The starting design is a nanobody of 122 residues that sits against a bacterial four helix bundle protein, on a patch made of loops and the neighboring parts of helices.

Target sequence: MHYRNAVIWQKAMALAEAACRCSIQIPAEERFGVRLQITRASVSIPSNIAEGWSREPRKEKSQFLAIAQGSLSELHTQLLLCERLGWISCAELQPTYGLIDEASRMLTTLRRRFRS

Starting binder sequence: ELQLVESGGGLVQAGGSLTVSCAASGFTFSYYWMGWSRQAPGKERELVAGITTDGTTKYADTVKGRFTISRDNAKNTLYLQMNSLKPEDTAMYYCARVYLKLGTDEWKPNYWGQGTQVTVSG

The predicted pose of the binder on its target:
């Protein structure tokens, strides 16, 4: 599967792993609340990139990349909330924020390429 | 292993002062909000003071103006200065990592030590 060679997919997988590792620090009482939402959003990003890569029509590729970018924004919002609630420190989240920024820039570029 | 070890408790006359401290290990102390909870006999545990990573503090109304929380991130140590002590301040004092409960103004402990006893006579 050639999507495994795509840099955006590799970055999204690294992001998903980093976000899930950070989510362990969320209080146990939120295990089925915000923690679950973070893990779902984290997995959705590389999953939708892989789906878009496997589609032949450019319109379908763009649609799945748009879904991935939406999940990236959702994840970012959820991690910012964790910081504001004192659940995870800003310092601990910095590597994950860096991966979010990189993936967001790459998704924006790729979506422009598939608009035609 | 995460550890919070309280010290400095003891017997104090009413109107007196006492400082309790907490040595933290097994985690990066400067990354976490910290607080002091207390539990008097027959009562529920209550948060009396909290401090964020950037130094913002919160106090229970019953201790405002009398208690001061501070932290020394270089020494991984949390402090509670207690002035104008009253017999009703008699309690076990617990050092805690704290967080803000979603949808509330309530700071909650999610880890705490074994506590140090403060007894105010008078």
């Amino acid at each position: 599967m050639h999507y495994r060679n795509a840099v955006i997919w590799q970055k999204a997988m690294a992001l998903a792993e980093a976000a899930c590792r950070c989510s362990i620090q969320i209080p146990a009482e939120e295990r089925f609340g915000v923690r679950l939402q973070i893990t779902r959003a984290s997995v959705s990003i590389p999953s939708n990139i892989a789906e878009g890569w496997s589609r032949e029509p450019r319109k379908e590729k763009s649609q799945f990349l748009a879904i991935a970018q939406g999940s990236l924004s959702e994840l970012h919002t959820q991690l910012l909330l964790c910081e504001r609630l004192g659940w995870i420190s800003c310092a601990e989240l910095q590597p994950t924020y860096g991966l979010i920024d990189e993936a967001s820039r790459m998704l924006t570029t790729l979506r422009r390429r598939f608009r035609s | 292993e995460l550890q919070l070890v309280e010290s400095g408790g003891g017997l104090v006359q009413a109107g007196g002062s006492l400082t309790v401290s907490c040595a933290a290990s097994g985690f990066t102390f400067s990354y976490y909000w910290m607080g002091w909870s207390r539990q008097a006999p027959g009562k529920e545990r209550e948060l009396v003071a909290g401090i964020t990573t950037d130094g913002t503090t919160k106090y229970a109304d019953t201790v405002k103006g009398r208690f001061t929380i501070s932290r020394d991130n270089a020494k991984n140590t949390l402090y509670l200065q207690m002035n104008s002590l009253k017999p009703e301040d008699t309690a076990m004092y617990y050092c805690a990592r704290v967080y803000l409960k979603l949808g509330t103004d309530e700071w909650k402990p999610n880890y705490w030590g074994q506590g140090t006893q403060v007894t105010v006579s008078g």

Numbering is sequential along each chain and follows no antibody scheme. In the binder's CDR1, Y31, Y32 and W33 meet the target between L85 and E92. In CDR3, Y99, L100 and L102 gather around target W87, while K108 forms a salt bridge with target E29. All structures and effects described here are computed, with each outcome resting on a model's assessment of the interface and none on measurement.

The first mutant carries Y31D, replacing a tyrosine that lies against target S89, A91 and E92. The call for Y31D is that predicted binding is down. The mutant has no reliable placement, so the loss of the ring's broad surface is only a possible cause.

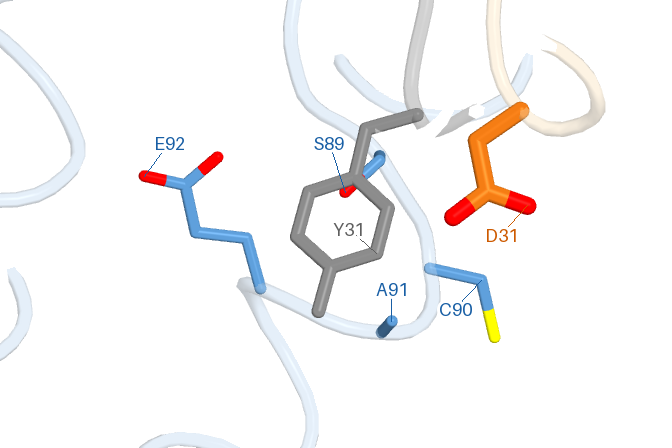
Y31D is shown with the old side chain in gray, the new one in orange, and target S89, C90, A91 and E92 in blue. In every panel, a dashed line is a polar contact in that particular model; only those that persist from model to model count as bonds in the text.

Y31V exchanges the same ring for a small, branched hydrocarbon. Looking at this edit, the computed binding verdict is unfavorable. Its contacts are uncertain, but hydrophobicity alone seems a poor substitute for tyrosine.

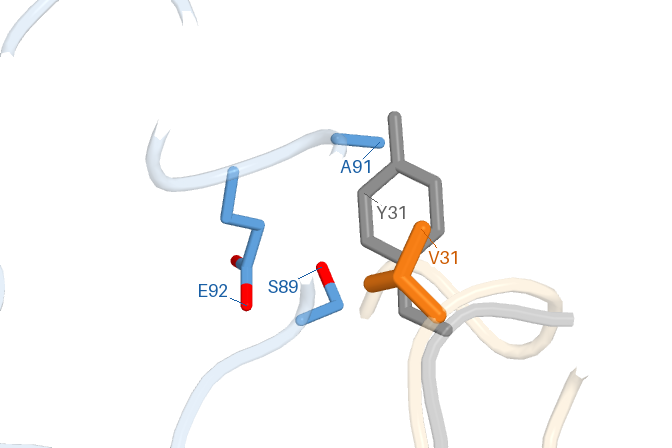
Y31V is shown beside target S89, A91 and E92.

V98Y and L100I come together in CDR3. V98 only grazes target G86, whereas L100 rests on target L85 and hydrogen bonds through its backbone to L85 and W87. The pair is predicted to disfavor complex formation. No dependable pose emerges, and neither edit can be blamed separately.

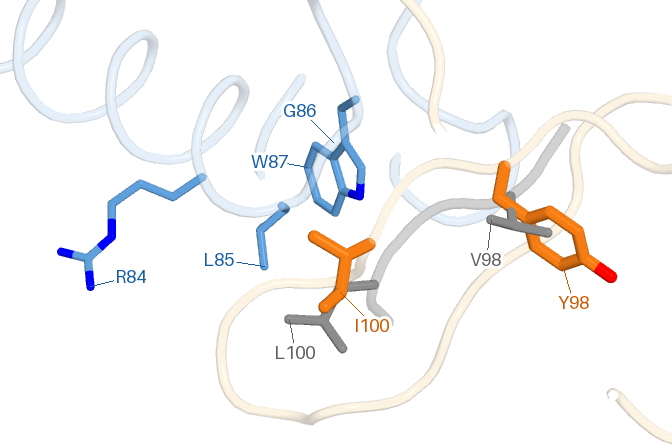
V98Y and L100I are laid onto the earlier pose near target R84, L85, G86 and W87.

Y31P puts proline in place of the tyrosine covering target S89, A91 and E92. It would seem to leave modelled affinity lower. The binding geometry is unresolved, though proline both removes the aromatic ring and restricts the backbone, and either could matter.

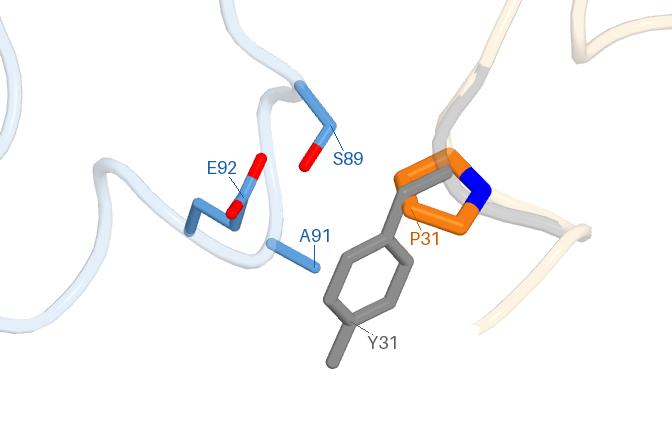
Y31P is laid onto the earlier pose beside target S89, A91 and E92.

Y32F and Y99F each remove a hydroxyl. Binder Y32 hydrogen bonds to target E92, and Y99 does so to target E29 while leaning on P27 and W87. Here the prediction is that binding is down. The complex cannot be modelled with confidence, but one or both bonds to the glutamates may be missed.

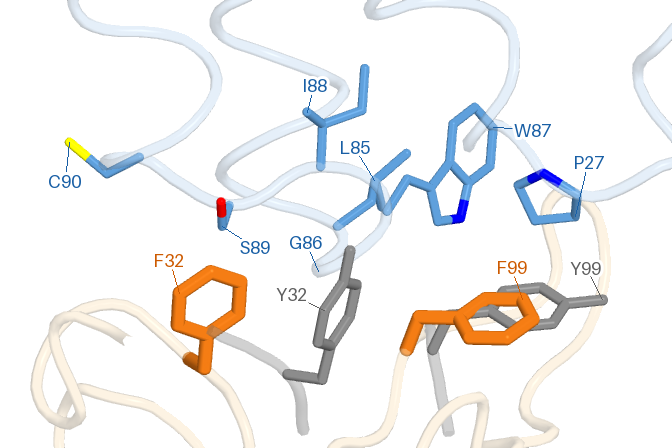
Y32F and Y99F are shown with target P27 and the stretch from L85 to C90.

Y31K places a positive charge where tyrosine meets target S89, A91 and E92. The predicted verdict on binding is unfavorable, and the starting design remains the running best. Without a trustworthy pose, there is no evidence that lysine pairs with the nearby glutamate.

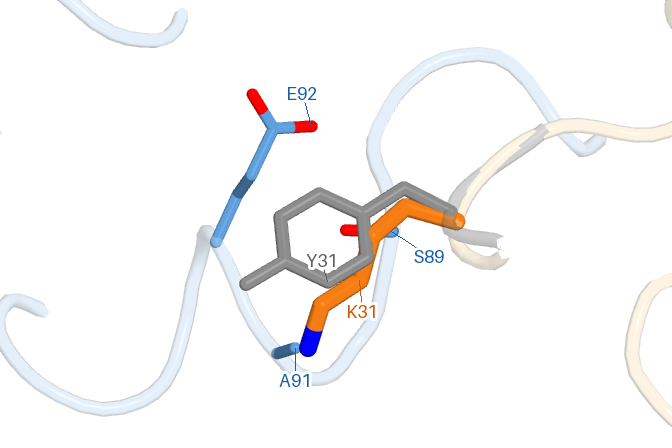
Y31K is overlaid on the earlier pose with target S89, A91 and E92.

Y32L and L100R replace the tyrosine bonded to target E92 and the leucine resting on target L85. Together they are expected to favor complex formation, and both enter the running best. L32 makes no lasting contact. R100 keeps the packing on L85 and the backbone bonds to L85 and W87, and binder L102 now reaches L85 too. Arginine's long stem can apparently stand in for leucine, although the gain cannot be assigned to either edit.

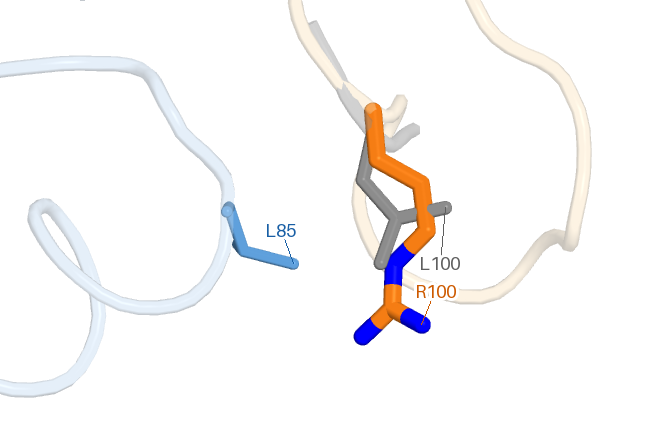
L100R is shown against target L85.

K101R alters a CDR3 lysine that only brushes target E29. It would seem that the edit leaves predicted affinity higher, and it is carried forward. R101 forms a salt bridge with E29. Since the charge is unchanged, the likely advantage is arginine's longer reach and its flat guanidinium group, which pairs well with a carboxylate.

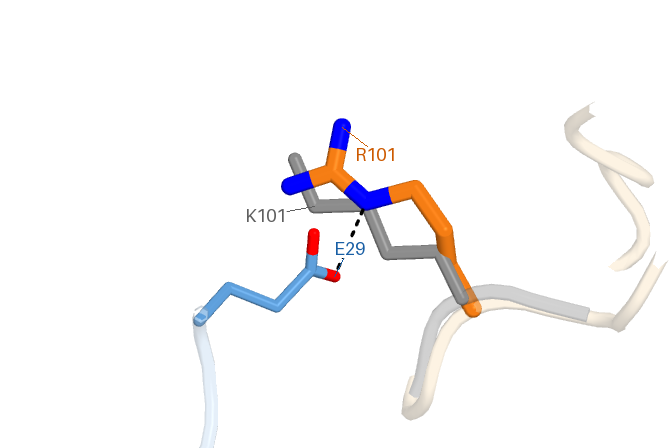
K101R is shown with target E29.

V98L enlarges the valine that skims target G86. The call for V98L is that computed binding is down. Leucine touches G86 just as lightly, and the bridge from binder R101 to target E29 disappears. Extra bulk here may shift CDR3 enough to disturb a contact further along the loop.

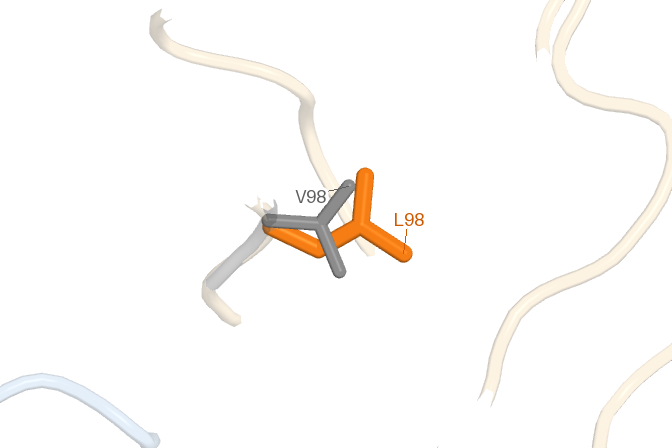
V98L is shown with no target residue close enough to draw.

F29V and Y31D change a binder phenylalanine with no stable target contact and the tyrosine on target S89, A91 and E92. Looking at the pair, the modelled binding verdict is roughly neutral, and neither edit is kept. D31 only grazes S89 and A91, and binder R97 loses a hydrogen bond to the backbone of target G86. The contacts do not explain why these losses are tolerated.

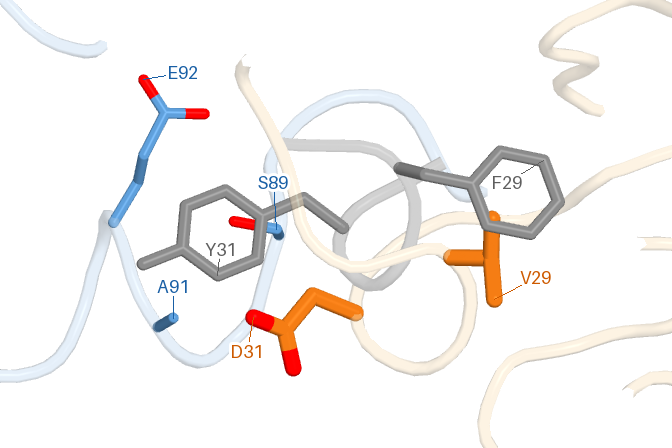
F29V and Y31D are shown with target S89, A91 and E92.

S30K replaces a CDR1 serine that has no regular partner on the target. The edit is predicted to disfavor complex formation. Lysine finds no partner either, and binder Y99 gains packing against target E29, so the contacts offer no clear cause.

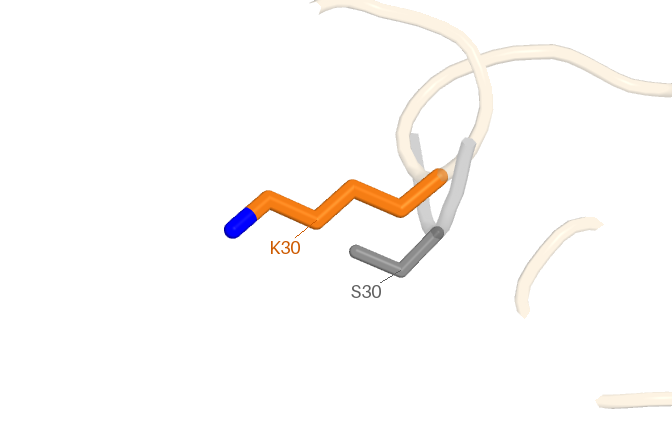
S30K is shown without target residues, none being near enough.

L102Y changes the leucine nestled against target L81, L85 and W87. It appears to leave computed affinity lower. Tyrosine touches the same residues, which suggests that this hydrophobic patch suits a compact aliphatic group better than a longer ring with a polar tip.

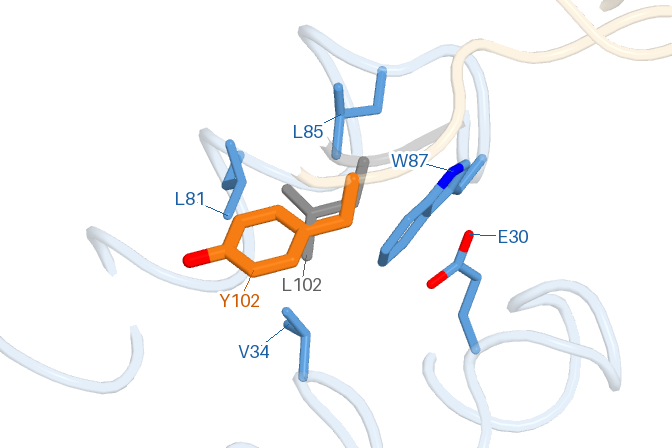
L102Y is shown among target E30, V34, L81, L85 and W87.

Y31D is next combined with V98L, changing the tyrosine on target S89, A91 and E92 and the valine near target G86. The prediction is that binding is down. D31 hydrogen bonds to the backbone of A91, while E92 gains packing from binder F27 and a salt bridge from binder R97. However, R97 loses its bond to G86, and binder W33 leaves target R84. V98L, unfavorable on its own, may account for the decline.

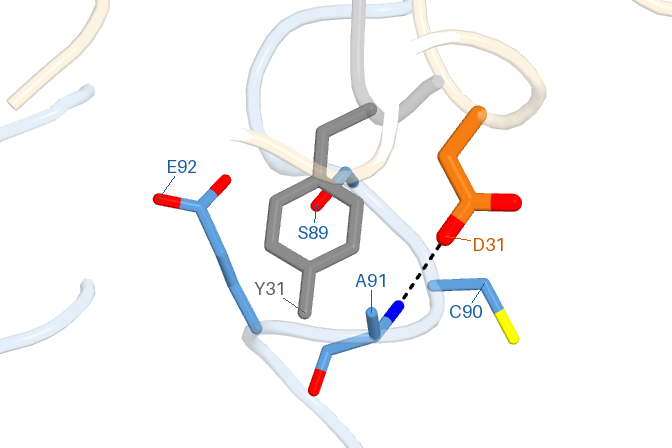
Y31D is shown beside target S89, C90, A91 and E92.

R101N and L102Y replace the arginine bridged to target E29 and the leucine on target L81, L85 and W87. The predicted binding verdict is strongly unfavorable. No reliable pose is found, but neutral asparagine cannot form a salt bridge, a loss that plausibly adds to the cost of L102Y alone.

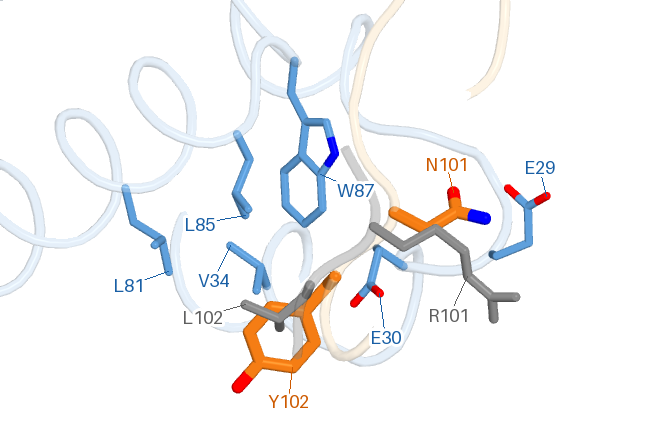
R101N and L102Y are shown with target residues including E29, L81, L85 and W87.

W33D and Y99I remove aromatic rings from CDR1 and CDR3. W33 covers target R84, L85 and G86, while Y99 lies on target P27 and W87 and bonds to E29. The pair is expected to disfavor complex formation greatly. The mutant cannot be placed with confidence. Lost packing is a likely cause, though each edit's share is unknown.

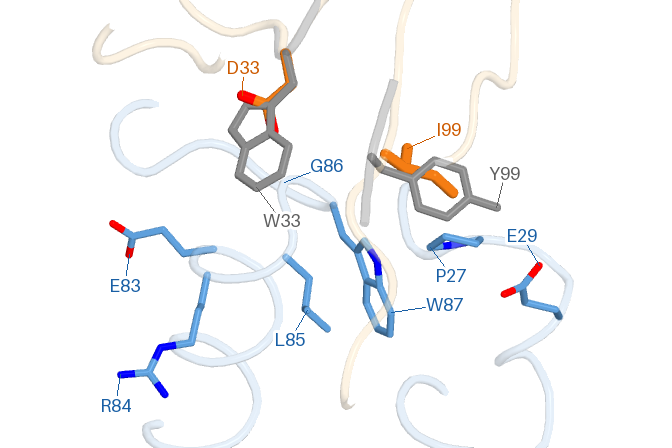
W33D and Y99I are laid onto the earlier pose with target P27, E29 and E83 through W87.

Y31R substitutes arginine for the ring on target S89, A91 and E92. It would seem to leave modelled affinity lower. R31 rests only on S89 and forms no bridge to E92, so it probably gives up surface without a polar interaction in return.

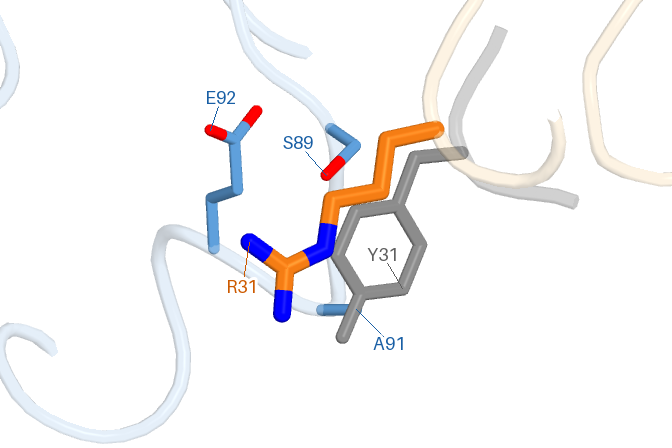
Y31R is shown near target S89, A91 and E92.

Y31D and T53P change that same tyrosine and a CDR2 threonine with no persistent target contact. The call for this pair is that predicted binding is up, and both edits join the running best. D31 hydrogen bonds to the backbone of target A91. Binder F27 and R97 engage target E92 through packing and a salt bridge, respectively, and binder K108 adds packing on target E29. Binder W33 loses target R84, and R97 loses its bond to target G86. Much the same rearrangement accompanies Y31D with V98L, so it cannot by itself explain the gain. P53 makes no steady contact and may act through loop shape, but it is never tested alone.

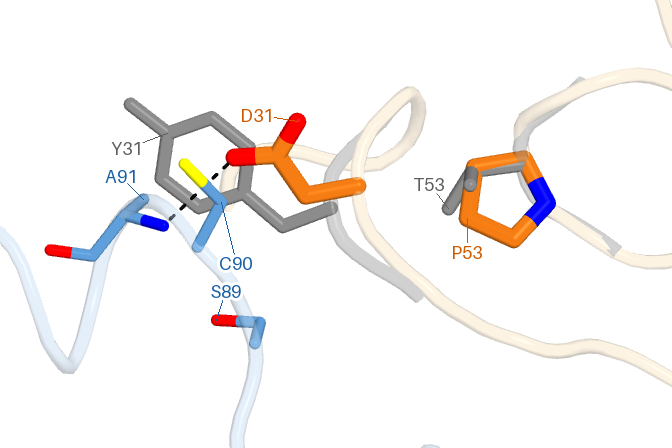
Y31D and T53P are shown with target S89, C90 and A91, the old binder laid onto the new pose.

This mutant is the best design overall, carrying Y31D, Y32L, T53P, L100R and K101R. Its predicted binding is far better than that of the starting design, and its interface is modelled with moderate confidence.

Final binder sequence: ELQLVESGGGLVQAGGSLTVSCAASGFTFSDLWMGWSRQAPGKERELVAGITPDGTTKYADTVKGRFTISRDNAKNTLYLQMNSLKPEDTAMYYCARVYRRLGTDEWKPNYWGQGTQVTVSG

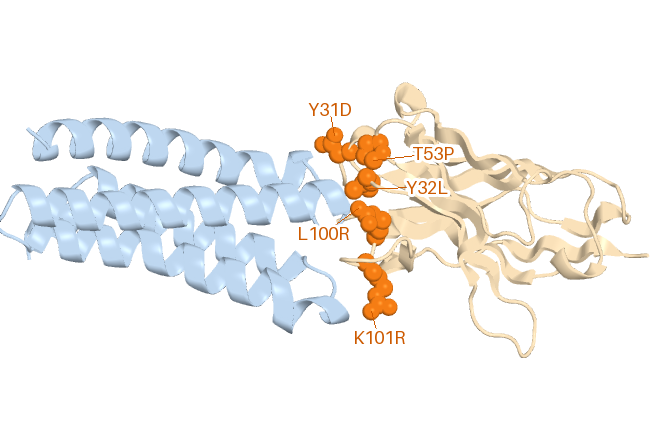
The final complex is shown with the target in pale blue, the binder in pale orange, and side chains that differ from the start as orange spheres.

The predictions favor a binder that covers the hydrophobic patch around target L85 and W87 and meets the flanking glutamates with positive charge. On the binder, this means aromatic side chains at 33 and 99, leucine at 102, and a residue at 100 that lies on L85 while preserving its backbone hydrogen bonds, as arginine does. Binder R101 and K108 pair with target E29, and binder R97 pairs with target E92, which F27 also touches. Arginine at 101 is the one gain traced to a single edit.

Binder position 31 depends on context. Tyrosine fares better than every lone replacement tried, yet aspartate, bonded to the backbone of target A91, belongs to the best design alongside P53, with binder T28 also resting on A91. The predictions argue against extra bulk at 98, lysine at 30 and tyrosine at 102, and most strongly against combined edits that remove W33 and Y99, or R101 and L102.